Target, omega-hydroxypalmitate O-feruloyl transferase-like from Mesangiospermae (possibly one domain of the protein): MAESNGKAFELNVKQGEPTLVPPVEETQKGLYFLSNLDQNIAVIVRTIYCFKSEEMGNERAANIIKEALAKVLVHYYPLAGRLTISSEGKLIVDCTGDGAIFVEAEANCTLEDIGDTTKPDPVTLGKLVYDIPGAKNILEIPPLVAQVTTFKCGGFVLGLGINHCMFDGLGAMEFINAWGETARGLPLKVPPFLDRSPSALILRSSNKSR

Starting design, a minibinder of 76 residues: GMIIFFDIPYLYPFLEALEQGAEFDDDDEQEEMLRMMMENLEQMIEAVEDEEEREELEELYERFEEAFERFMERRR

Co-folded model of the target and the binder:
Amino acid sequence: MAESNGKAFELNVKQGEPTLVPPVEETQKGLYFLSNLDQNIAVIVRTIYCFKSEEMGNERAANIIKEALAKVLVHYYPLAGRLTISSEGKLIVDCTGDGAIFVEAEANCTLEDIGDTTKPDPVTLGKLVYDIPGAKNILEIPPLVAQVTTFKCGGFVLGLGINHCMFDGLGAMEFINAWGETARGLPLKVPPFLDRSPSALILRSSNKSR
Amino acid sequence: GMIIFFDIPYLYPFLEALEQGAEFDDDDEQEEMLRMMMENLEQMIEAVEDEEEREELEELYERFEEAFERFMERRR
């Protein structure tokens, strides 16, 4: 579809209503401590994944991704919980099963119109990640927020806001791969490792090679 | 194809924690995170049109540079 280059420089996204995606099955409940070092460093890492139209089927991609999220959260259930502060003032996760936030959205352009993704523009790309209205601090943001934005070309973008305190570096990638495999109807190849010691709860990689 | 970026309001509490001595469990991960944040800030400084906002971002970047240098000194 031929459009002026001006549309590529002004991304407009129409977000649908947010929904909660709890684990599809009942999960373990409880208050879990995060790593002592990570308890003072909480930051939302925003990640964008672009998919061309042939990868998932255009019209049902968001529903497939949403259903797969509910399934994979059974194994990654701390992501379906909420962050809070312990009586000792430490950051902890309450594994409530309340669910991750999921948003479906539509963009008024093609994926190609976004331009050079090797030079991220946080103002433009921020429209592809759901930002919780009125959140005053990082504790008010669930550990996982997801948005699937469909584009006119039939492709889509999965935009994630993930609190860094939930993962080591490999753990986040393993979660994303598990989610993708689940969306394709494949079983989990490598289940997540949960450090259940009282002093730490981190979704860690089970695979030590890169 | 993956892109990582950060929301500016959340960078301030993160930086304050680093300035107060907070650390990741994994030094390689902390270095990578700091480099990504500084790269993200450089791109924002280049893109922002308002001079006052640019100056504020440049000041934030300098604070990250100082924190990064202290972190790298502690590693070595």
């Amino acid at each position: 579809m031929a459009e002026s280059n001006g549309k590529a420089f002004e991304l407009n996204v129409k977000q649908g209503e947010p929904t909660l995606v709890p684990p599809v099955e009942e999960t373990q409940k409880g208050l879990y401590f995060l790593s002592n070092l990570d308890q003072n460093i909480a930051v939302i890492v925003r990640t964008i994944y672009c998919f061309k139209s042939e990868e998932m089927g255009n019209e049902r991609a968001a529903n497939i991704i949403k259903e797969a999220l509910a399934k994979v959260l059974v194994h990654y259930y701390p992501l379906a919980g909420r962050l809070t502060i312990s009586s000792e003032g430490k950051l902890i996760v309450d594994c409530t099963g309340d669910g991750a936030i999921f948003v479906e959205a539509e963009a008024n352009c093609t994926l190609e119109d976004i331009g050079d993704t090797t030079k991220p523009d946080p103002v433009t790309l921020g429209k592809l990640v759901y930002d919780i209205p009125g959140a005053k601090n990082i504790l008010e943001i669930p550990p996982l927020v997801a948005q699937v934005t469909t584009f006119k070309c039939g492709g889509f973008v999965l935009g994630l806001g993930i609190n860094h305190c939930m993962f080591d570096g490999l753990g986040a990638m393993e979660f994303i791969n598990a989610w993708g495999e689940t969306a394709r109807g494949l079983p989990l190849k490598v289940p997540p490792f949960l450090d259940r010691s009282p002093s730490a709860l981190i979704l860690r990689s089970s695979n030590k090679s890169r | 194809g993956m892109i990582i970026f950060f929301d500016i309001p959340y960078l301030y509490p993160f930086l304050e924690a680093l300035e107060q001595g907070a650390e990741f469990d994994d030094d390689d991960e902390q270095e990578e995170m700091l480099r990504m944040m500084m790269e993200n800030l450089e791109q924002m400084i280049e893109a922002v049109e308002d001079e006052e906002e640019r100056e504020e971002l440049e000041e934030l970047y300098e604070r990250f540079e100082e924190a990064f240098e202290r972190f790298m000194e502690r590693r070595r």

The site centred on a target strand running from Ile44 to Tyr49. The binder laid a short strand alongside it, with backbone hydrogen bonds from binder Ile3 to target Ile48 and from binder Phe5 to target Arg46, which also formed a salt bridge with binder Asp7. The binder's helices and the loop between them covered a largely nonpolar patch made of target Ile41, Val43, Val45 and His164, and reached target Ile141 and Pro122.

All structures and changes in binding described here were computed, and none was checked by measurement.

## Candidate 1: Ile4Met/Leu18Trp

Ile4, in the binder's strand, only grazed target Val45, Arg46 and Thr47, while Leu18, in its first helix, brushed target Ile41. Our model suggested that Ile4Met/Leu18Trp hindered recognition of the target, and the pair was dropped.

The candidate could not be placed reliably on the target, so its contacts were unknown. Methionine lacks the beta branching that suits a strand, and tryptophan needs much more room than leucine. Either could have been responsible.

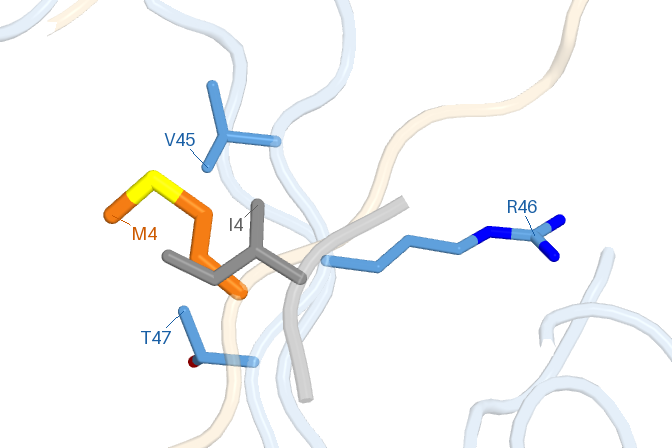
Ile4Met beside target Val45, Arg46 and Thr47, with the old side chain in gray, the new one in orange and the target's residues in blue. Here and below, any dashes link polar atoms that lie close in one sampled model; the description keeps to bonds found in a majority of the models.

## Candidate 2: Asp25Glu

Asp25, in the loop between the binder's helices, sat close to another negative charge, target Asp38. Asp25Glu probably left the binder holding the target about as tightly as before, and aspartate was retained.

Glu25 was no longer close to Asp38, but made only faint contact with target Ser35 and Asn36. The longer side chain seemed to trade a mild repulsion for little of substance.

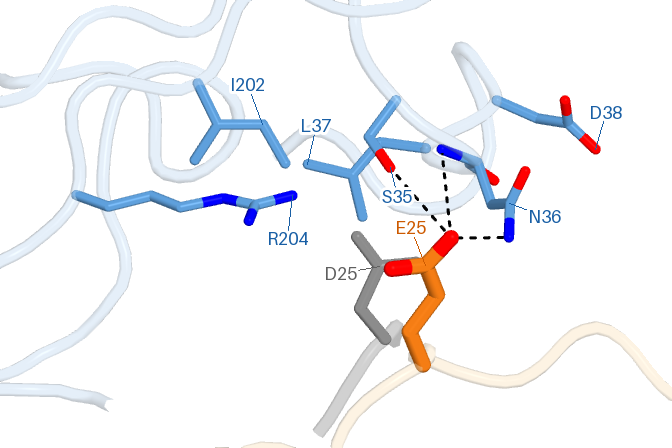
Asp25Glu with the target loop from Ser35 to Asp38.

## Candidate 3: Leu18Gln

This candidate changed only binder Leu18, the light contact with target Ile41. When Leu18Gln was introduced into the best design so far, predicted binding declined, so leucine stayed.

No dependable binding arrangement emerged. Glutamine is close to leucine in size but ends in a polar amide, a poor partner for isoleucine. Leucine may also have helped to hold the binder's own helix in place.

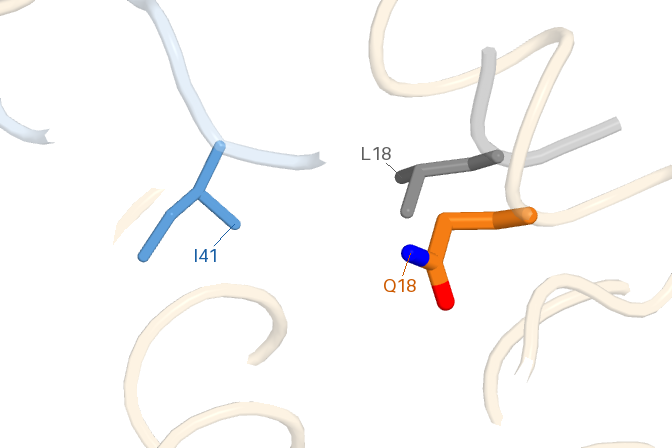
Leu18Gln next to target Ile41.

## Candidate 4: Pro9Lys

Pro9, early in the binder's first helix, had no consistent contact with the target. With Pro9Lys, the binder's computed affinity rose, and this became the best design so far.

Lys9 formed a salt bridge with target Asp131. That aspartate also lay near binder Asp7, so the new positive charge plausibly both added an attraction and softened a repulsion. An unused position had come to serve a charged group at the rim of the site.

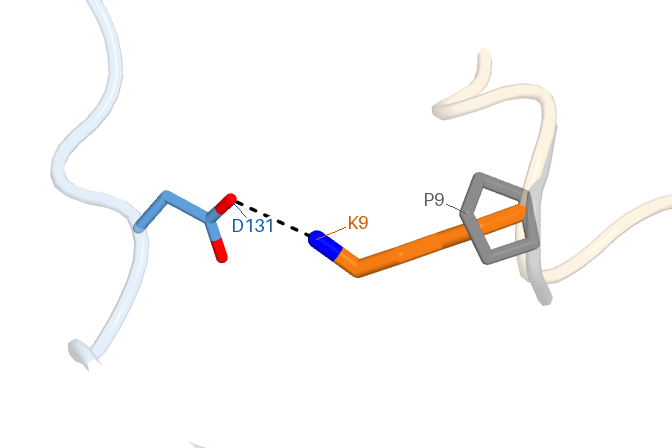
Pro9Lys and target Asp131.

## Candidate 5: Glu23Phe/Phe24Met

Both positions lay in the binder's loop between the helices. Glu23 skimmed target Leu37 and Ile41, whereas Phe24 rested against target Leu37, Ile41 and His164. The model indicated that Glu23Phe/Phe24Met impaired recognition, and neither substitution was kept.

Met24 held on to Ile41 but lost Leu37 and His164, and Phe23 merely brushed target Asn40 and Ile41. Moving the aromatic ring one place along the loop apparently failed to replace what it had covered, although the separate effects were not resolved.

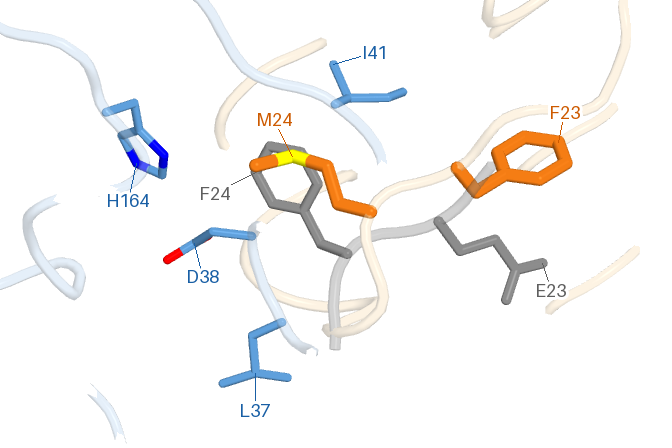
Glu23Phe/Phe24Met with target Leu37, Asp38, Ile41 and His164.

## Candidate 6: Phe5Trp/Asp25Lys

Binder Phe5 filled a pocket lined by target Arg46, Ile48, Pro122, Leu125, Gly126 and Val129. In the best design so far, binder Asp25 leaned on target Leu37. Phe5Trp/Asp25Lys probably made binding less tight, and the candidate was set aside.

Trp5 preserved the backbone hydrogen bond to Arg46 and reached target Thr47, but lost Pro122 and Gly126. Lys25 met target Asn36 and formed no salt bridge with Asp38. The larger ring may have fitted the pocket less well, though the lysine could have shared the blame.

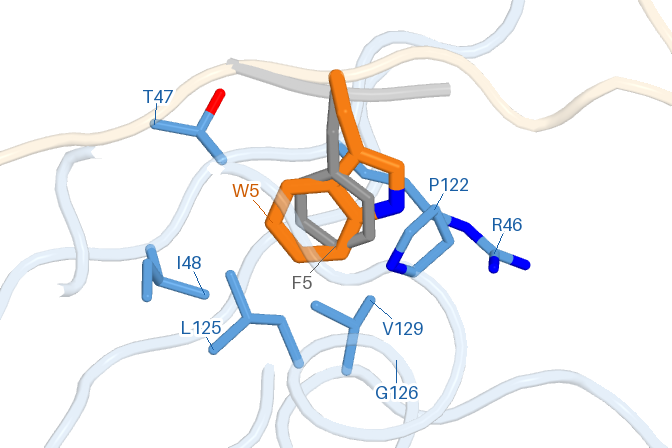
Phe5Trp among target Arg46, Thr47, Ile48, Pro122, Leu125, Gly126 and Val129.

## Candidate 7: Met33Phe

Met33, in the binder's second helix, lay against target Val43, Val45 and His164. When Met33Phe was added to the best design so far, modelled binding improved, and it was carried forward with Lys9.

Phe33 touched the same residues, so the gain probably came from the quality of the fit: a rigid ring offers a broad nonpolar face and gives up less freedom on binding than methionine does. Elsewhere, binder Ala47 gained contact with target Lys119, while binder Glu29 lost a hydrogen bond to the backbone of target Gly169.

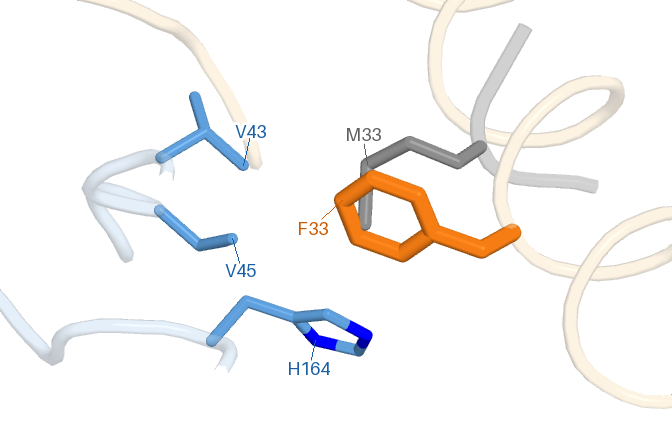
Met33Phe with target Val43, Val45 and His164.

## Candidate 8: Ile4Phe

Binder Ile4 now made glancing contact with target Val45, Arg46, Thr47 and Pro120. Ile4Phe lowered the predicted affinity and was not adopted.

Phe4 settled against Val45, and binder Ala17 gained contact with target Asn40, so the contacts did not explain the decline. Isoleucine may have mattered more for supporting the binder's strand than for touching the target.

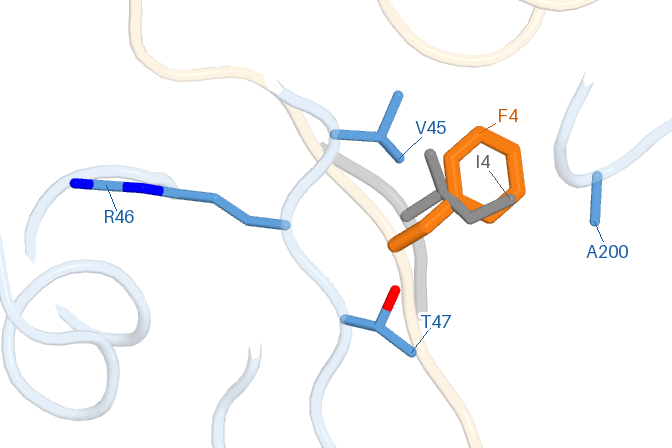
Ile4Phe beside target Val45, Arg46 and Thr47.

## Candidate 9: Phe5Ile

Binder Phe5 still spanned the pocket between the target's strand, at Arg46 and Ile48, and its helical residues Pro122, Leu125, Gly126 and Val129. Our model suggested that Phe5Ile severely hindered recognition, and phenylalanine remained.

The candidate had no trustworthy position on the target. Isoleucine is hydrophobic and suits strands, but it is shorter than phenylalanine and probably left part of the pocket empty.

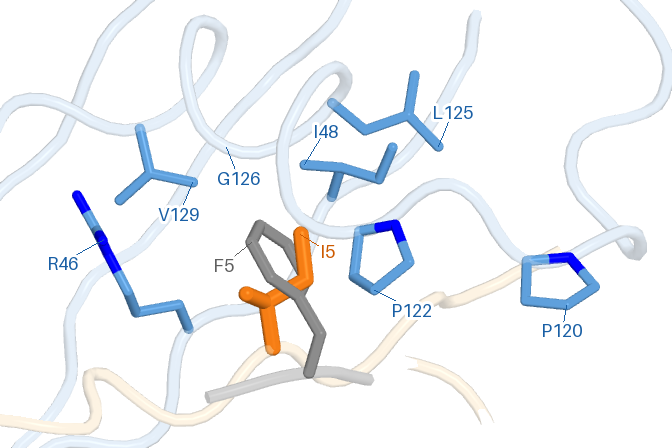
Phe5Ile with target Arg46, Ile48, Pro122, Leu125, Gly126 and Val129.

## Candidate 10: Leu11His/Glu23Ile

Leu11, in the binder's first helix, lightly touched target Val43, and binder Glu23 grazed target Asn36 and Ile41. Leu11His/Glu23Ile was predicted to leave binding far less tight, and both substitutions were discarded.

The complex could not be modelled with confidence. Histidine may have brought polarity into a nonpolar spot, or the branched isoleucine may have strained the loop. The result could not distinguish these possibilities.

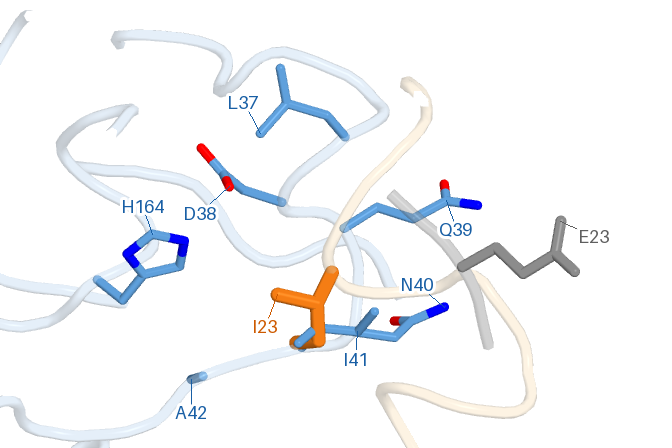
Glu23Ile, laid onto the earlier design's pose, near target Leu37 to Ala42 and His164.

## Candidate 11: Phe5Met

Here methionine replaced the binder ring that lay between target Arg46, Ile48 and the helix around Leu125. When Phe5Met entered the best design so far, computed binding declined sharply, and the substitution was rejected.

No reliable arrangement of the complex was found. Methionine has reach but lacks a broad, rigid face. Together with the isoleucine and tryptophan candidates, this suggested that the pocket favored a particular shape as well as a hydrophobic side chain.

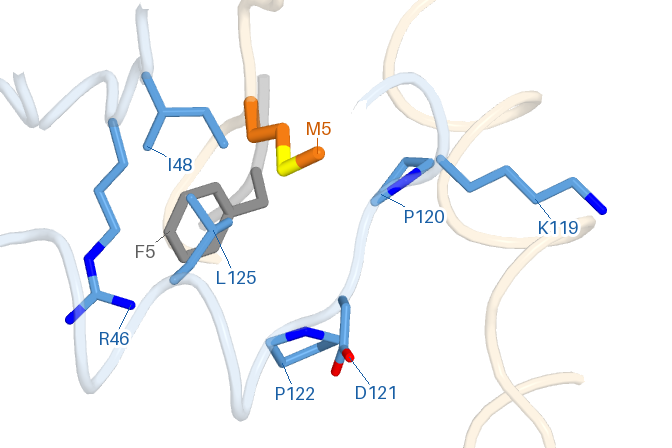
Phe5Met with target Arg46, Ile48, Pro120, Pro122 and Leu125.

## Candidate 12: Ile4Glu

This candidate placed a negative charge at binder position 4, where isoleucine skimmed target Val45 to Thr47 and Pro120. With Ile4Glu, the expected affinity fell, so isoleucine stayed.

Glu4 lay against Val45 and made no salt bridge with the neighbouring Arg46. Binder Asp25 gained a backbone hydrogen bond with target Asn36, evidently without making up the loss. Methionine, phenylalanine and glutamate all lack beta branching, which fitted the idea that Ile4 steadied the strand.

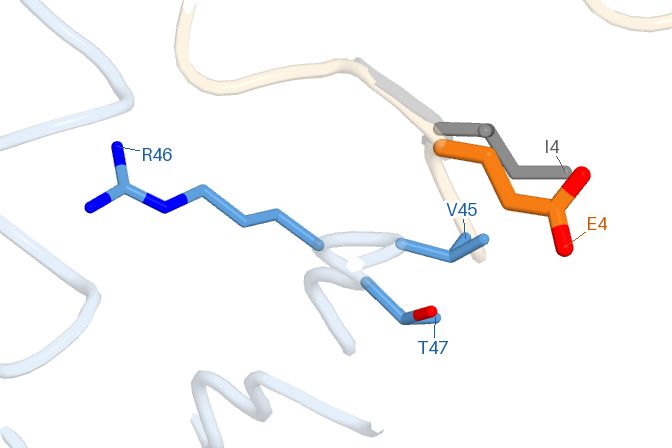
Ile4Glu beside target Val45, Arg46 and Thr47.

## Candidate 13: Met2Pro/Glu23Ser

Met2, just before the binder's strand, rested on target Tyr49, and binder Glu23 brushed target Asn36 and Ile41. The model suggested that Met2Pro/Glu23Ser enhanced recognition. Both substitutions joined Lys9 and Phe33 in the best design so far.

Pro2 contacted target Thr47 as well as Tyr49. Ser23 touched target Asn36, Leu37 and Ile41 only lightly, while binder Asp25 gained contact with target Ser35. Proline may have stiffened the entry to the strand, and a small polar residue may have let the loop settle, but neither was tested alone.

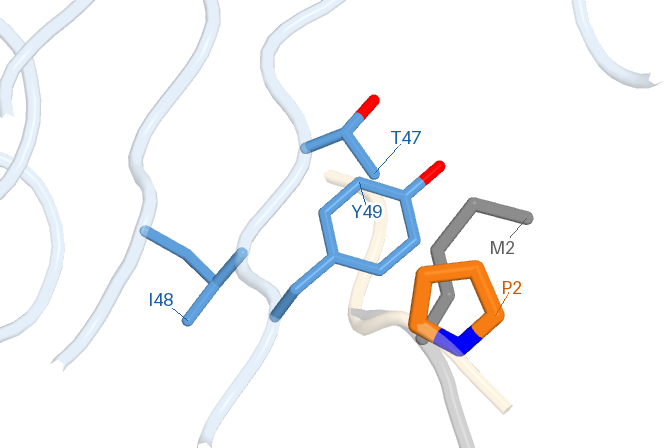
Met2Pro with target Thr47, Ile48 and Tyr49.

## Candidate 14: Phe5Ile

Phe5Ile was now tried in the design carrying Pro2 and Ser23, where binder Phe5 had the same partners, from target Arg46 to Val129. It probably left the binder attached less tightly, and it was not kept.

The decline was smaller than in candidate 9, and this time the contacts could be read. Ile5 kept the backbone hydrogen bond and touched target Arg46, Ile48, Pro120 and Leu125, but lost Pro122, Gly126 and Val129. Binder Ala22 also left target Ile41, and binder Lys9 came near the like charge of Arg46. The shorter side chain apparently could not span the pocket.

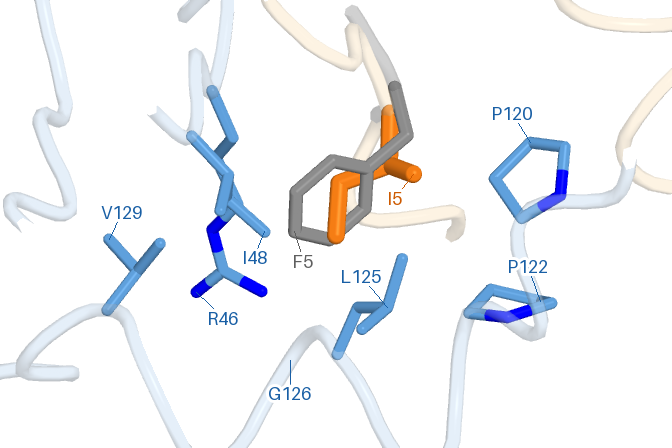
Phe5Ile with target Arg46, Ile48, Pro120, Pro122, Leu125, Gly126 and Val129.

## Candidate 15: Gln43Val

Gln43, in the binder's second helix, had no steady partner on the target at this stage. When Gln43Val was introduced, predicted binding held roughly steady, and glutamine was retained.

Val43 of the binder just reached target Lys119. A short nonpolar side chain at this edge probably buried too little surface to matter.

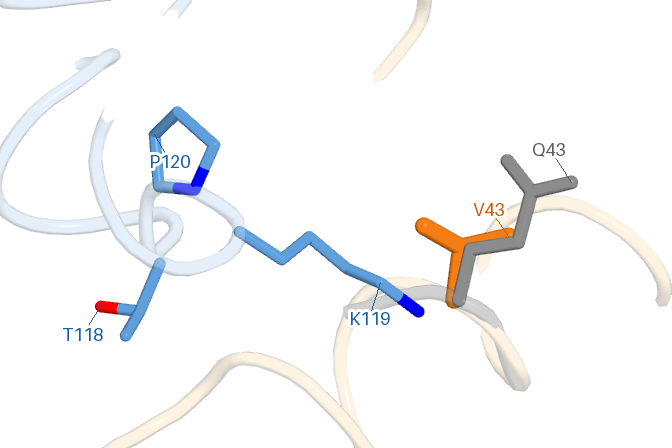
Gln43Val near target Thr118, Lys119 and Pro120.

## Candidate 16: Leu18Tyr

Binder Leu18 by now sat squarely against target Ile41. Leu18Tyr caused a large fall in computed affinity and was dropped.

Tyr18 still met Ile41, but contacts vanished elsewhere: binder Phe6 with target Val45, binder Asp25 with target Ser35, and binder Glu29 with target Asp168. The bulky ring may have shifted the binder. With the tryptophan and glutamine candidates, this pointed to a need for a medium-sized nonpolar residue.

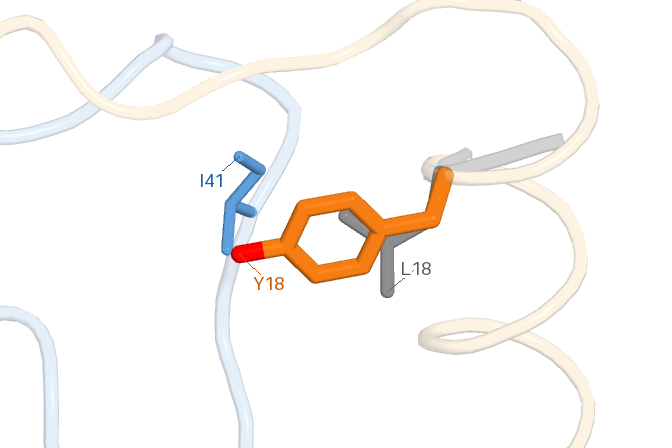
Leu18Tyr next to target Ile41.

## The resulting design

The best design overall was candidate 13, which carried Met2Pro/Pro9Lys/Glu23Ser/Met33Phe. It was predicted to bind far better than the starting design, and its interface was modelled with confidence.

Final sequence: GPIIFFDIKYLYPFLEALEQGASFDDDDEQEEFLRMMMENLEQMIEAVEDEEEREELEELYERFEEAFERFMERRR

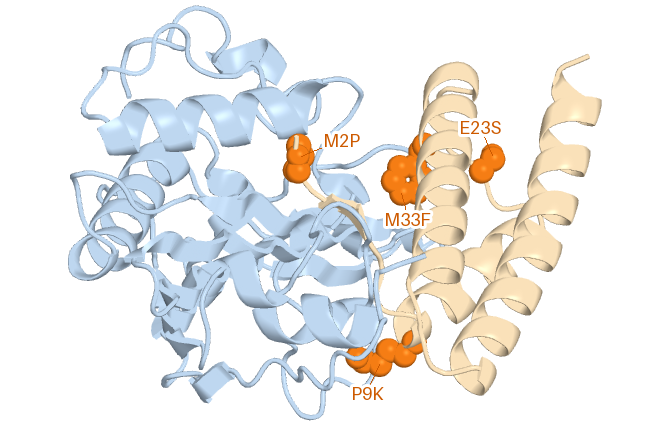
The whole final complex, with the target in pale blue, the binder in pale orange and the side chains that differ from the start as orange spheres.

## What the predictions favored

The predictions favored a binder strand paired with target Arg46 and Ile48 through Ile3 and Phe5, with beta-branched Ile4 between them. Phenylalanine was the preferred filling for the pocket beside target Leu125. On the patch from target Ile41 to Val45 and His164, they favored Phe33 and the medium-sized Leu18 on the binder, and probably its Phe24, with Phe6, Phe14 and Met37 completing the nonpolar cover.

At the rim, the favored design matched charges, pairing binder Asp7 with target Arg46 and binder Lys9 with target Asp131. Pro2 and Ser23 were favored as a pair, while Asp25Glu and Gln43Val made little difference.

The predictions argued against smaller or more flexible side chains at binder position 5, bulky or polar ones at 18, and phenylalanine or glutamate at 4. Trp5, Met24 and His11 were suspect, but appeared only alongside other substitutions. Light contact with the target did not mean that a position was free to change.